# Fitting a helical minibinder to a KTSC domain

The target, a bacterial KTSC domain-containing protein, posed a problem of mixed chemistry. Its binding site set aromatic rings and leucines among serines and charged side chains, mostly on strands and loops. A binder had to cover the greasy surfaces without stripping water from polar groups and leaving them unpaired.

Target sequence: MEMISVNSSHIEAIGYDEDKAVLIIEFLSGAAYEYYDIPSYMFDELMSADSKGTYANENLYKRLGQSRIR

Starting minibinder, 78 residues: MSERERRERELLEELLEDAKQMFDIFRWMAEQNNPDADDEDYRAEFYRQAAAMARKHGLSEDVLEEYREEVEEFLRSQ

A model of the two together, with the target as the first chain:
């Protein structure tokens, strides 16, 4: 999976696996989380958002389908 | 204090405010993935995030240390 560096106050990089519908967020702290069942339009919206942190907070961080991987 | 140093402190203050706003979310995510996590783990994670944010913008940990009392008061209020 390719990780894409982003300009954010707390996100370092974002990756997406379309075939598995899995999105990974890597935080500046070094922690990383996988988010499951993420359709590609949500990844597109996240990457085009004016604030990726705000988008993720509203749509991703509180989902039960997540796992810390680092 | 130079103009660069003033700008750097203003930036760090902005980054710390963002980290404070995200504190409850980061704690919630940690609890879902490590049910044994406690307040010390959340405190350590907050400092790691703040230090990483400072390093990304070329700020030293010495500058971050100047805000330690403010950060500890915030963490205590949580």
């Amino acid at each position: 999976m390719e990780m894409i560096s982003v300009n954010s106050s707390h996100i370092e990089a974002i990756g997406y696996d379309e075939d598995k519908a899995v999105l990974i967020i890597e935080f500046l702290s070094g922690a990383a989380y996988e988010y499951y069942d993420i359709p590609s339009y949500m990844f597109d919206e996240l990457m085009s958002a004016d604030s990726k942190g705000t988008y993720a907070n509203e749509n991703l961080y509180k989902r039960l389908g997540q796992s810390r991987i680092r | 204090m130079s103009e660069r140093e003033r700008r750097e402190r203003e930036l760090l203050e902005e980054l710390l405010e963002d980290a404070k706003q995200m504190f409850d979310i980061f704690r919630w995510m940690a609890e879902q993935n490590n049910p044994d996590a406690d307040d010390e783990d959340y405190r350590a994670e907050f400092y790691r995030q703040a230090a990483a944010m400072a390093r990304k913008h070329g700020l030293s940990e010495d500058v971050l240390e100047e805000y330690r009392e403010e950060v500890e008061e915030f963490l205590r209020s949580q």

Structures and binding effects alike were computed, not measured, and may be mistaken.

In the starting model, binder helix 1 lay against target residues including F27, Y33 and Y61, while helix 2 covered L28 and S29. Helix 3 made no steady contact. Every swap below was made in the binder, on the current lead, meaning the best design up to that point.

## Trial 1: M29->L and E61->P

Binder M29, on helix 1, packed against target F27, Y33 and Y61, while E61 on helix 3 had no steady partner. The pair scored below the starting design and gave no reliable pose. Leucine may have fitted the rings differently, or proline may have disturbed its helix.

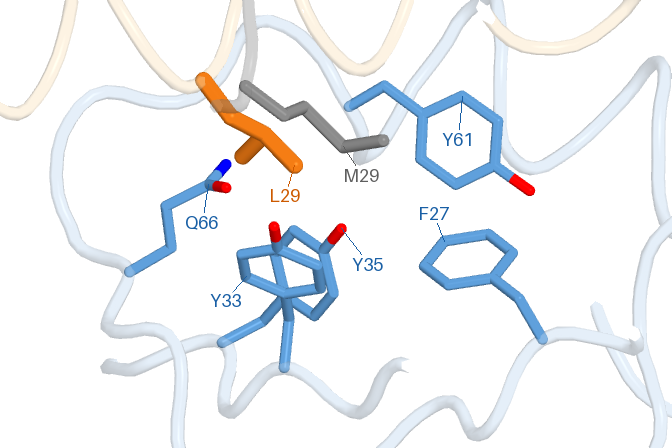
M29->L near target F27, Y33 and Y61, with the old side chain gray, the new one orange and target residues blue. These views use one predicted model apiece and draw its polar contacts as dashes; the text goes by what most predictions agree on, which may be fewer bonds.

## Trial 2: M29->I and R48->T

The same ring-facing methionine changed along with R48, a helix 2 residue that grazed target S29. The calculation disfavored the result and could not place the binder confidently. Both replacements branch next to the backbone, which tends to suit helices poorly and may have mattered here.

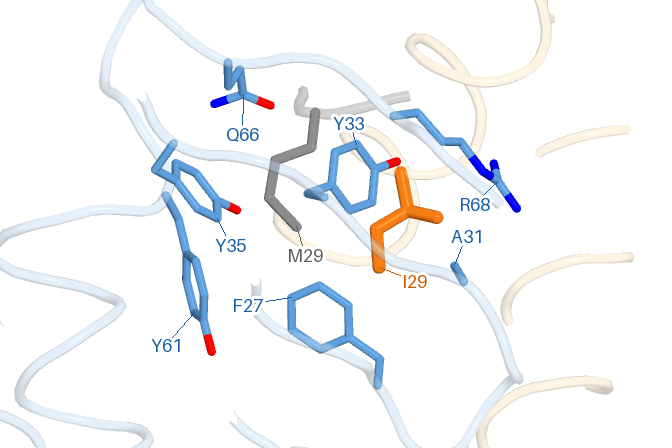
M29->I, laid onto the earlier pose, near target F27, Y33 and Y61.

## Trial 3: I25->K and K56->Y

I25 on helix 1 touched target N57, Y61 and K62, and K56 on helix 2 leaned on target L28. This variant scored below the current lead, with an uncertain pose. A new positive charge near target K62 was a possible cause, though the bulky tyrosine could also have contributed.

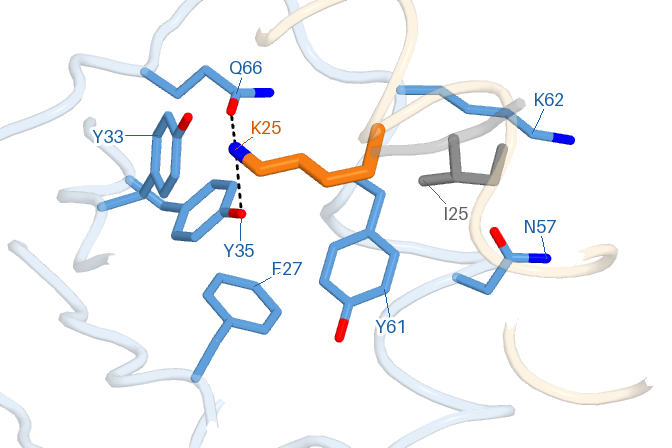
I25->K near target N57, Y61 and K62.

## Trial 4: Q21->R

Q21 sat on helix 1 without a lasting target contact. Arginine there was disfavored, and no dependable pose emerged. The contacts offered no explanation.

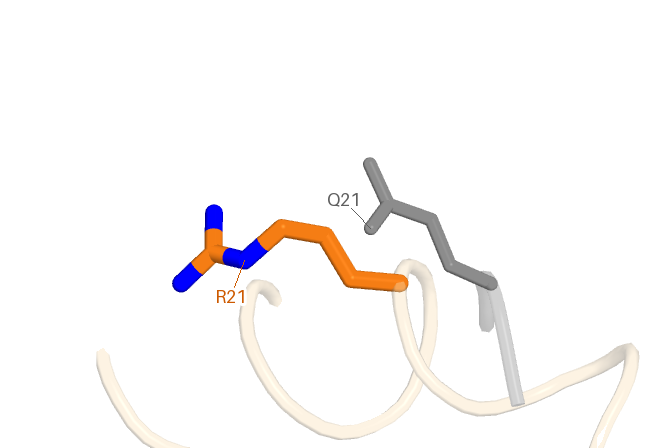
Q21->R, with no target residue close enough to draw.

## Trial 5: D18->N and A52->V

D18 on helix 1 hydrogen-bonded to target S9, and A52 on helix 2 rested against target L28. Together the swaps scored below the current lead, leaving the binder's placement unresolved. Neutral asparagine may have accepted the hydrogen bond less well, or valine may have crowded a close contact.

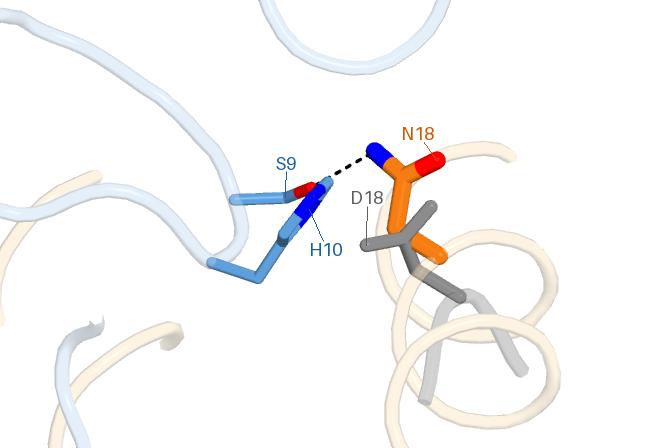
D18->N beside target S9 and H10.

## Trial 6: L15->R

L15, on helix 1, had no steady partner on the target. The calculation disfavored the swap and settled on no clear arrangement. Contacts did not explain this, although replacing leucine with a charge could have upset the binder's own packing.

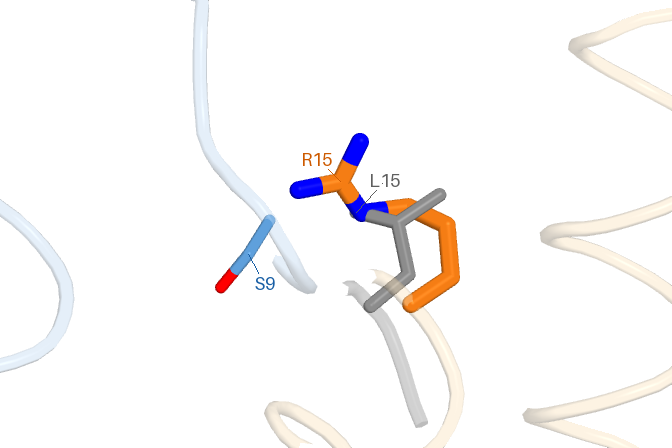
L15->R near target S9.

## Trial 7: I25->V and M29->L

These helix 1 neighbors shared target Y61, with I25 also reaching target N57 and K62, and M29 reaching F27 and Y33. The combination scored below the current lead. Without a trustworthy pose, looser packing around the target's rings was only a guess.

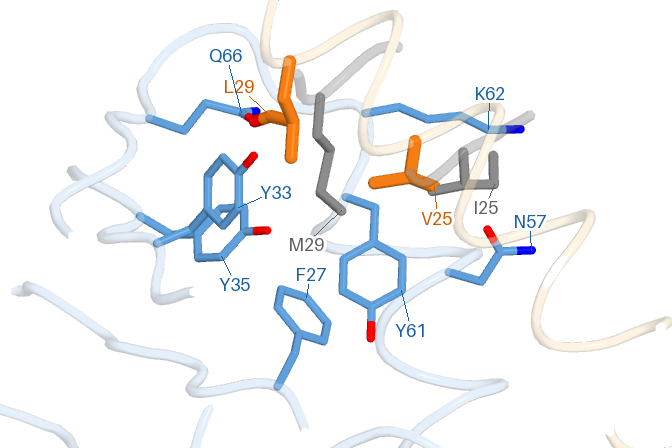
M29->L and I25->V near target F27, Y33, Y61 and K62.

## Trial 8: W28->S and A52->H

W28 on helix 1 covered target K62 and L64, while A52 touched target L28. The swaps were disfavored, and the complex could not be modelled confidently. Serine gave up a broad packing surface and histidine added bulk at a close contact, so either could have been responsible.

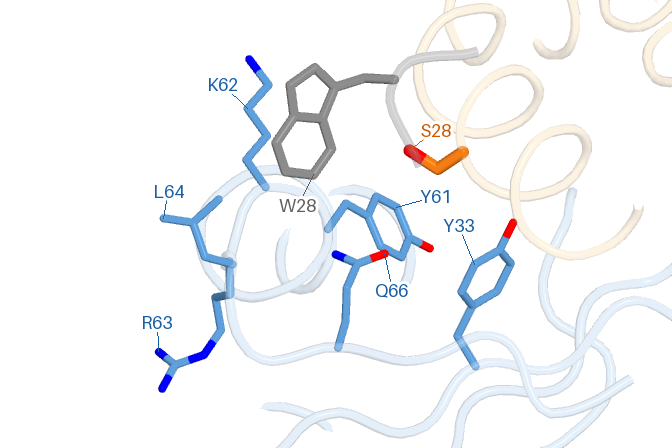
W28->S, laid onto the earlier pose, near target K62, R63 and L64.

## Trial 9: M29->L and Q49->L

M29 faced the target's aromatic cluster. Q49 on helix 2 hydrogen-bonded to the backbone of target H10 and S29 and packed against L28 and S29. This pair scored far above the starting design and became the current lead.

Binder L29 now touched target Y33 and Q66, while L49 nestled against H10, L28 and S29. Binder M22 picked up target F27, and E45 gained packing and a backbone hydrogen bond with target A31. Binder N33 and M53 lost their packing against target R68 and L28, respectively.

Burying leucine may have been worth more than glutamine's hydrogen bonds, which must compete with water. M29->L had appeared in two disfavored pairs, so context seemed important, but neither swap was tested alone.

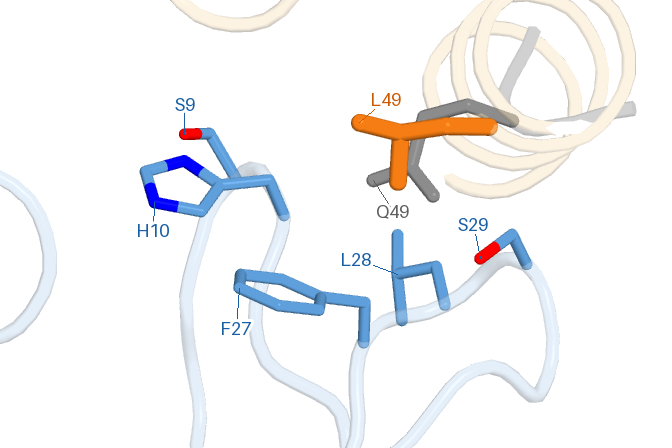
Q49->L among target H10, F27, L28 and S29.

## Trial 10: N33->H

In the current lead's model, N33 on helix 1 only brushed target Q66. Histidine was strongly disfavored and yielded no convincing pose. Its ring may have been a poor substitute for a compact amide, although so light a contact hardly explained the size of the drop.

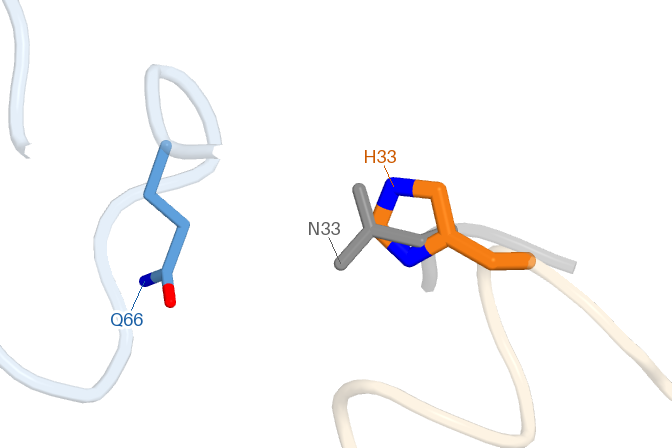
N33->H beside target Q66.

## Trial 11: F23->Y

F23 on helix 1 made no regular contact with the target. Adding a hydroxyl put the score below the current lead's. The tyrosine found no target partner either, though binder D18 gained a hydrogen bond to target S9 and binder D24 a salt bridge with K62. The cost may have lain within the binder's fold.

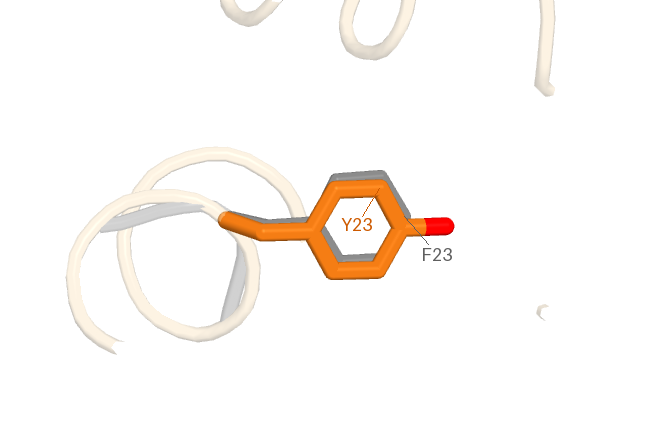
F23->Y, with no target residue in drawing range.

## Trial 12: R48->P and L49->F

Binder R48 sat near the similarly charged target R68, and L49 packed against target H10, L28 and S29. The variant scored far below the current lead and had no reliable placement. Any relief of repulsion was probably outweighed by proline disrupting helix 2, phenylalanine overfilling the space, or both.

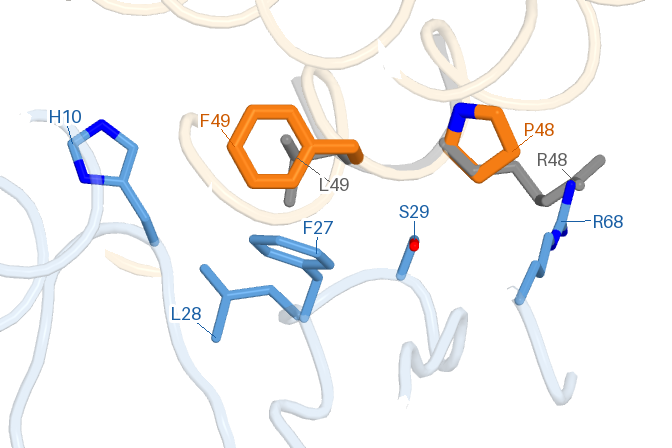
L49->F and R48->P near target H10, L28, S29 and R68.

## Trial 13: L12->F

L12 lay on helix 1, outside the interface. The calculation heavily disfavored phenylalanine there. The ring made no steady target contact, but binder I25 lost target K62 and E45 lost its hold on A31, while binder N33 regained packing against R68. The extra bulk may have shifted how the helices sat.

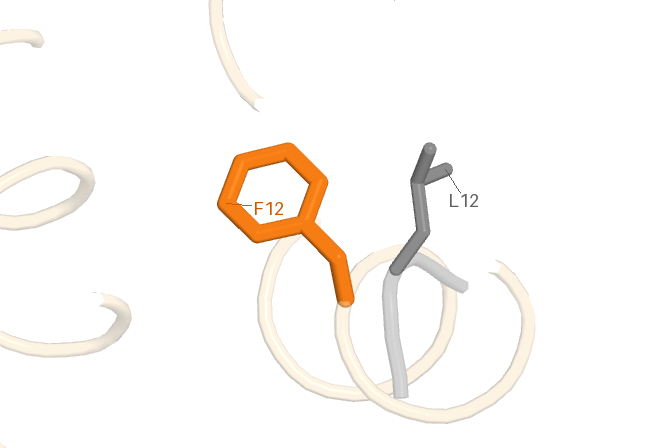
L12->F, with the old binder laid onto the new pose and no target residue near enough to draw.

## Trial 14: N33->S

N33, lightly touching target Q66, was exchanged for a smaller polar residue. Serine scored far below asparagine, and the pose was uncertain. With both a larger and a smaller replacement disfavored, the amide's particular reach and bonding geometry seemed to matter.

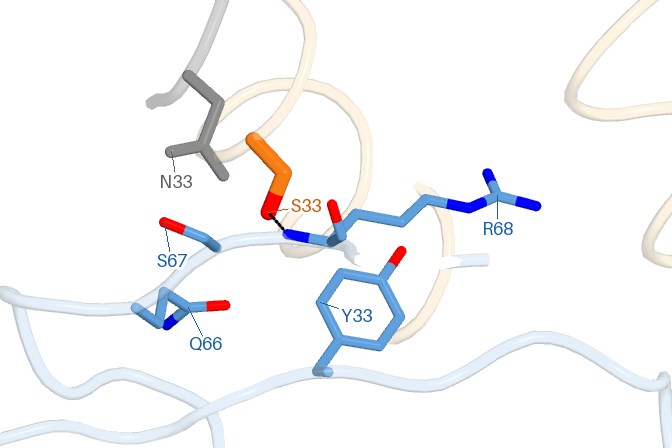
N33->S near target Y33, Q66, S67 and R68.

## Trial 15: E70->R

This swap reversed a charge on helix 3, where E70 had no steady target contact. It was favored by the calculation and joined the current lead. The arginine also stayed off the target, so contacts did not explain the gain. A changed charge balance within the binder was one possibility.

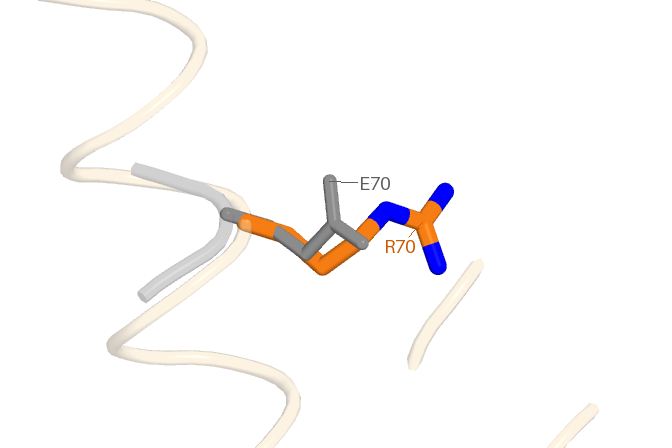
E70->R, with no target residue close enough to show.

## Trial 16: A52->Y

The methyl group of binder A52 met target L28. Tyrosine scored far below it. The ring still touched L28, but binder K56 lost its packing there and M53 lost target S9. Together with the earlier valine and histidine pairs, this suggested little room for anything larger than alanine.

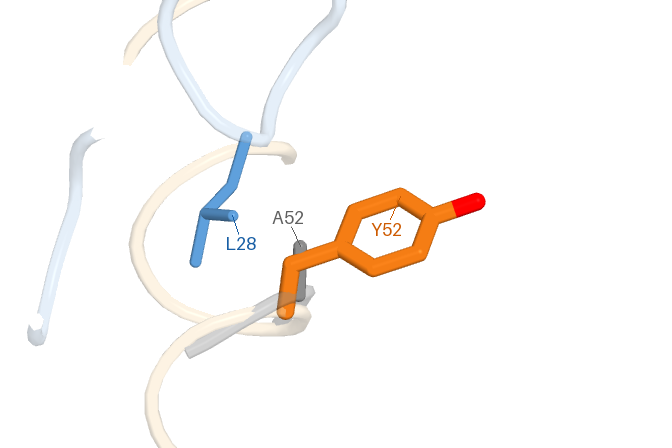
A52->Y against target L28.

## Trial 17: N33->H and K56->N

In the current lead, N33 hydrogen-bonded to target Q66 and the backbone of R68. Binder K56 bonded to the backbone of target S8 and lay against L28. Replacing both was strongly disfavored, with no credible pose. Histidine had already fared badly alone, and shortening the lysine may have added to the cost.

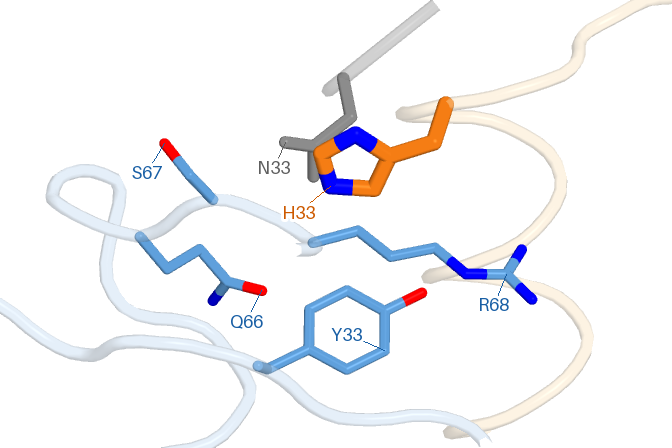
N33->H near target Y33, Q66 and R68.

## Trial 18: L12->F and I25->V

L12 had no steady target partner, while I25, further along helix 1, touched target Y61 and K62. The pair scored above the current lead, and both swaps were kept.

F12 stayed off the target, and V25 retained only Y61. Binder H57 gained packing and a backbone hydrogen bond with target S9, K56 lost its bond to target S8, and R48 came near the positive target R68.

Since L12->F alone had been heavily disfavored, the smaller valine may have accommodated a shift caused by the ring. That earlier trial lacked E70->R, however, so valine could not take sole credit.

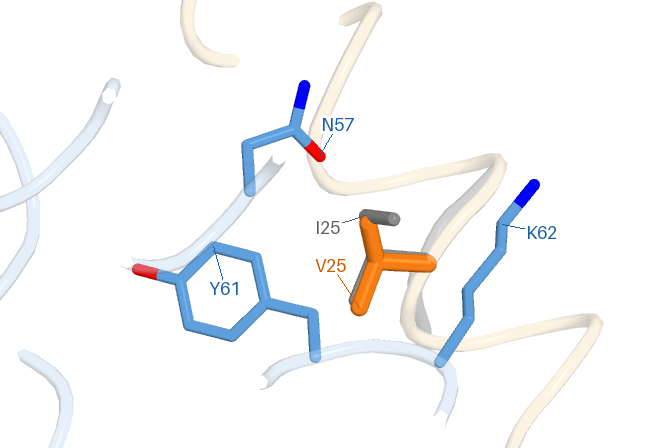
I25->V beside target N57, Y61 and K62.

## Trial 19: V63->L

V63 on helix 3 had no lasting contact with the target. Leucine was disfavored and was not kept. It made no target contact itself, but binder H57 lost its hydrogen bond to the backbone of target S9, perhaps through repacking between the helices.

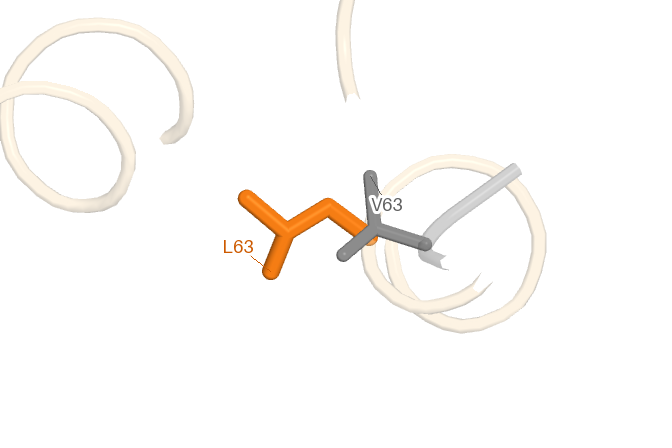
V63->L, with no target residue near enough to appear.

## What the predictions favored

The best design came from trial 18 and carried L12->F, I25->V, M29->L, Q49->L and E70->R. It scored far above the start, with a confidently predicted interface.

Final sequence: MSERERRERELFEELLEDAKQMFDVFRWLAEQNNPDADDEDYRAEFYRLAAAMARKHGLSEDVLEEYRERVEEFLRSQ

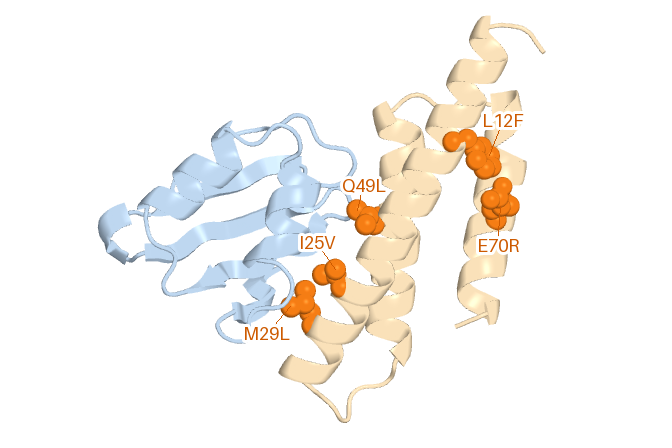
The final complex, with the target pale blue, the binder pale orange and side chains that differ from the start as orange spheres.

On helix 1, the predictions favored a hydrophobic face. Binder M22, V25, F26 and L29 covered the rings of target H10, F27, Y33 and Y61, while W28 spread across K62, R63 and L64. Polar residues flanked this patch, with binder D18 hydrogen-bonding to target S9 and N33 to Q66.

On helix 2, the favored design placed leucine at 49 and a small alanine at 52 against target L28, supported by binder M53. Binder E45 and K56 formed salt bridges with target R68 and E12, respectively, and H57 bonded to the backbone of target S8 and S9.

The calculations argued against replacing binder N33 or adding bulk at 52 and, less directly, against helix prolines, lysine at 25, serine at 28 or phenylalanine at 49. Swaps away from the interface also mattered, and some depended on their companions. Overall, the predictions favored snug nonpolar packing bordered by polar side chains of suitable reach.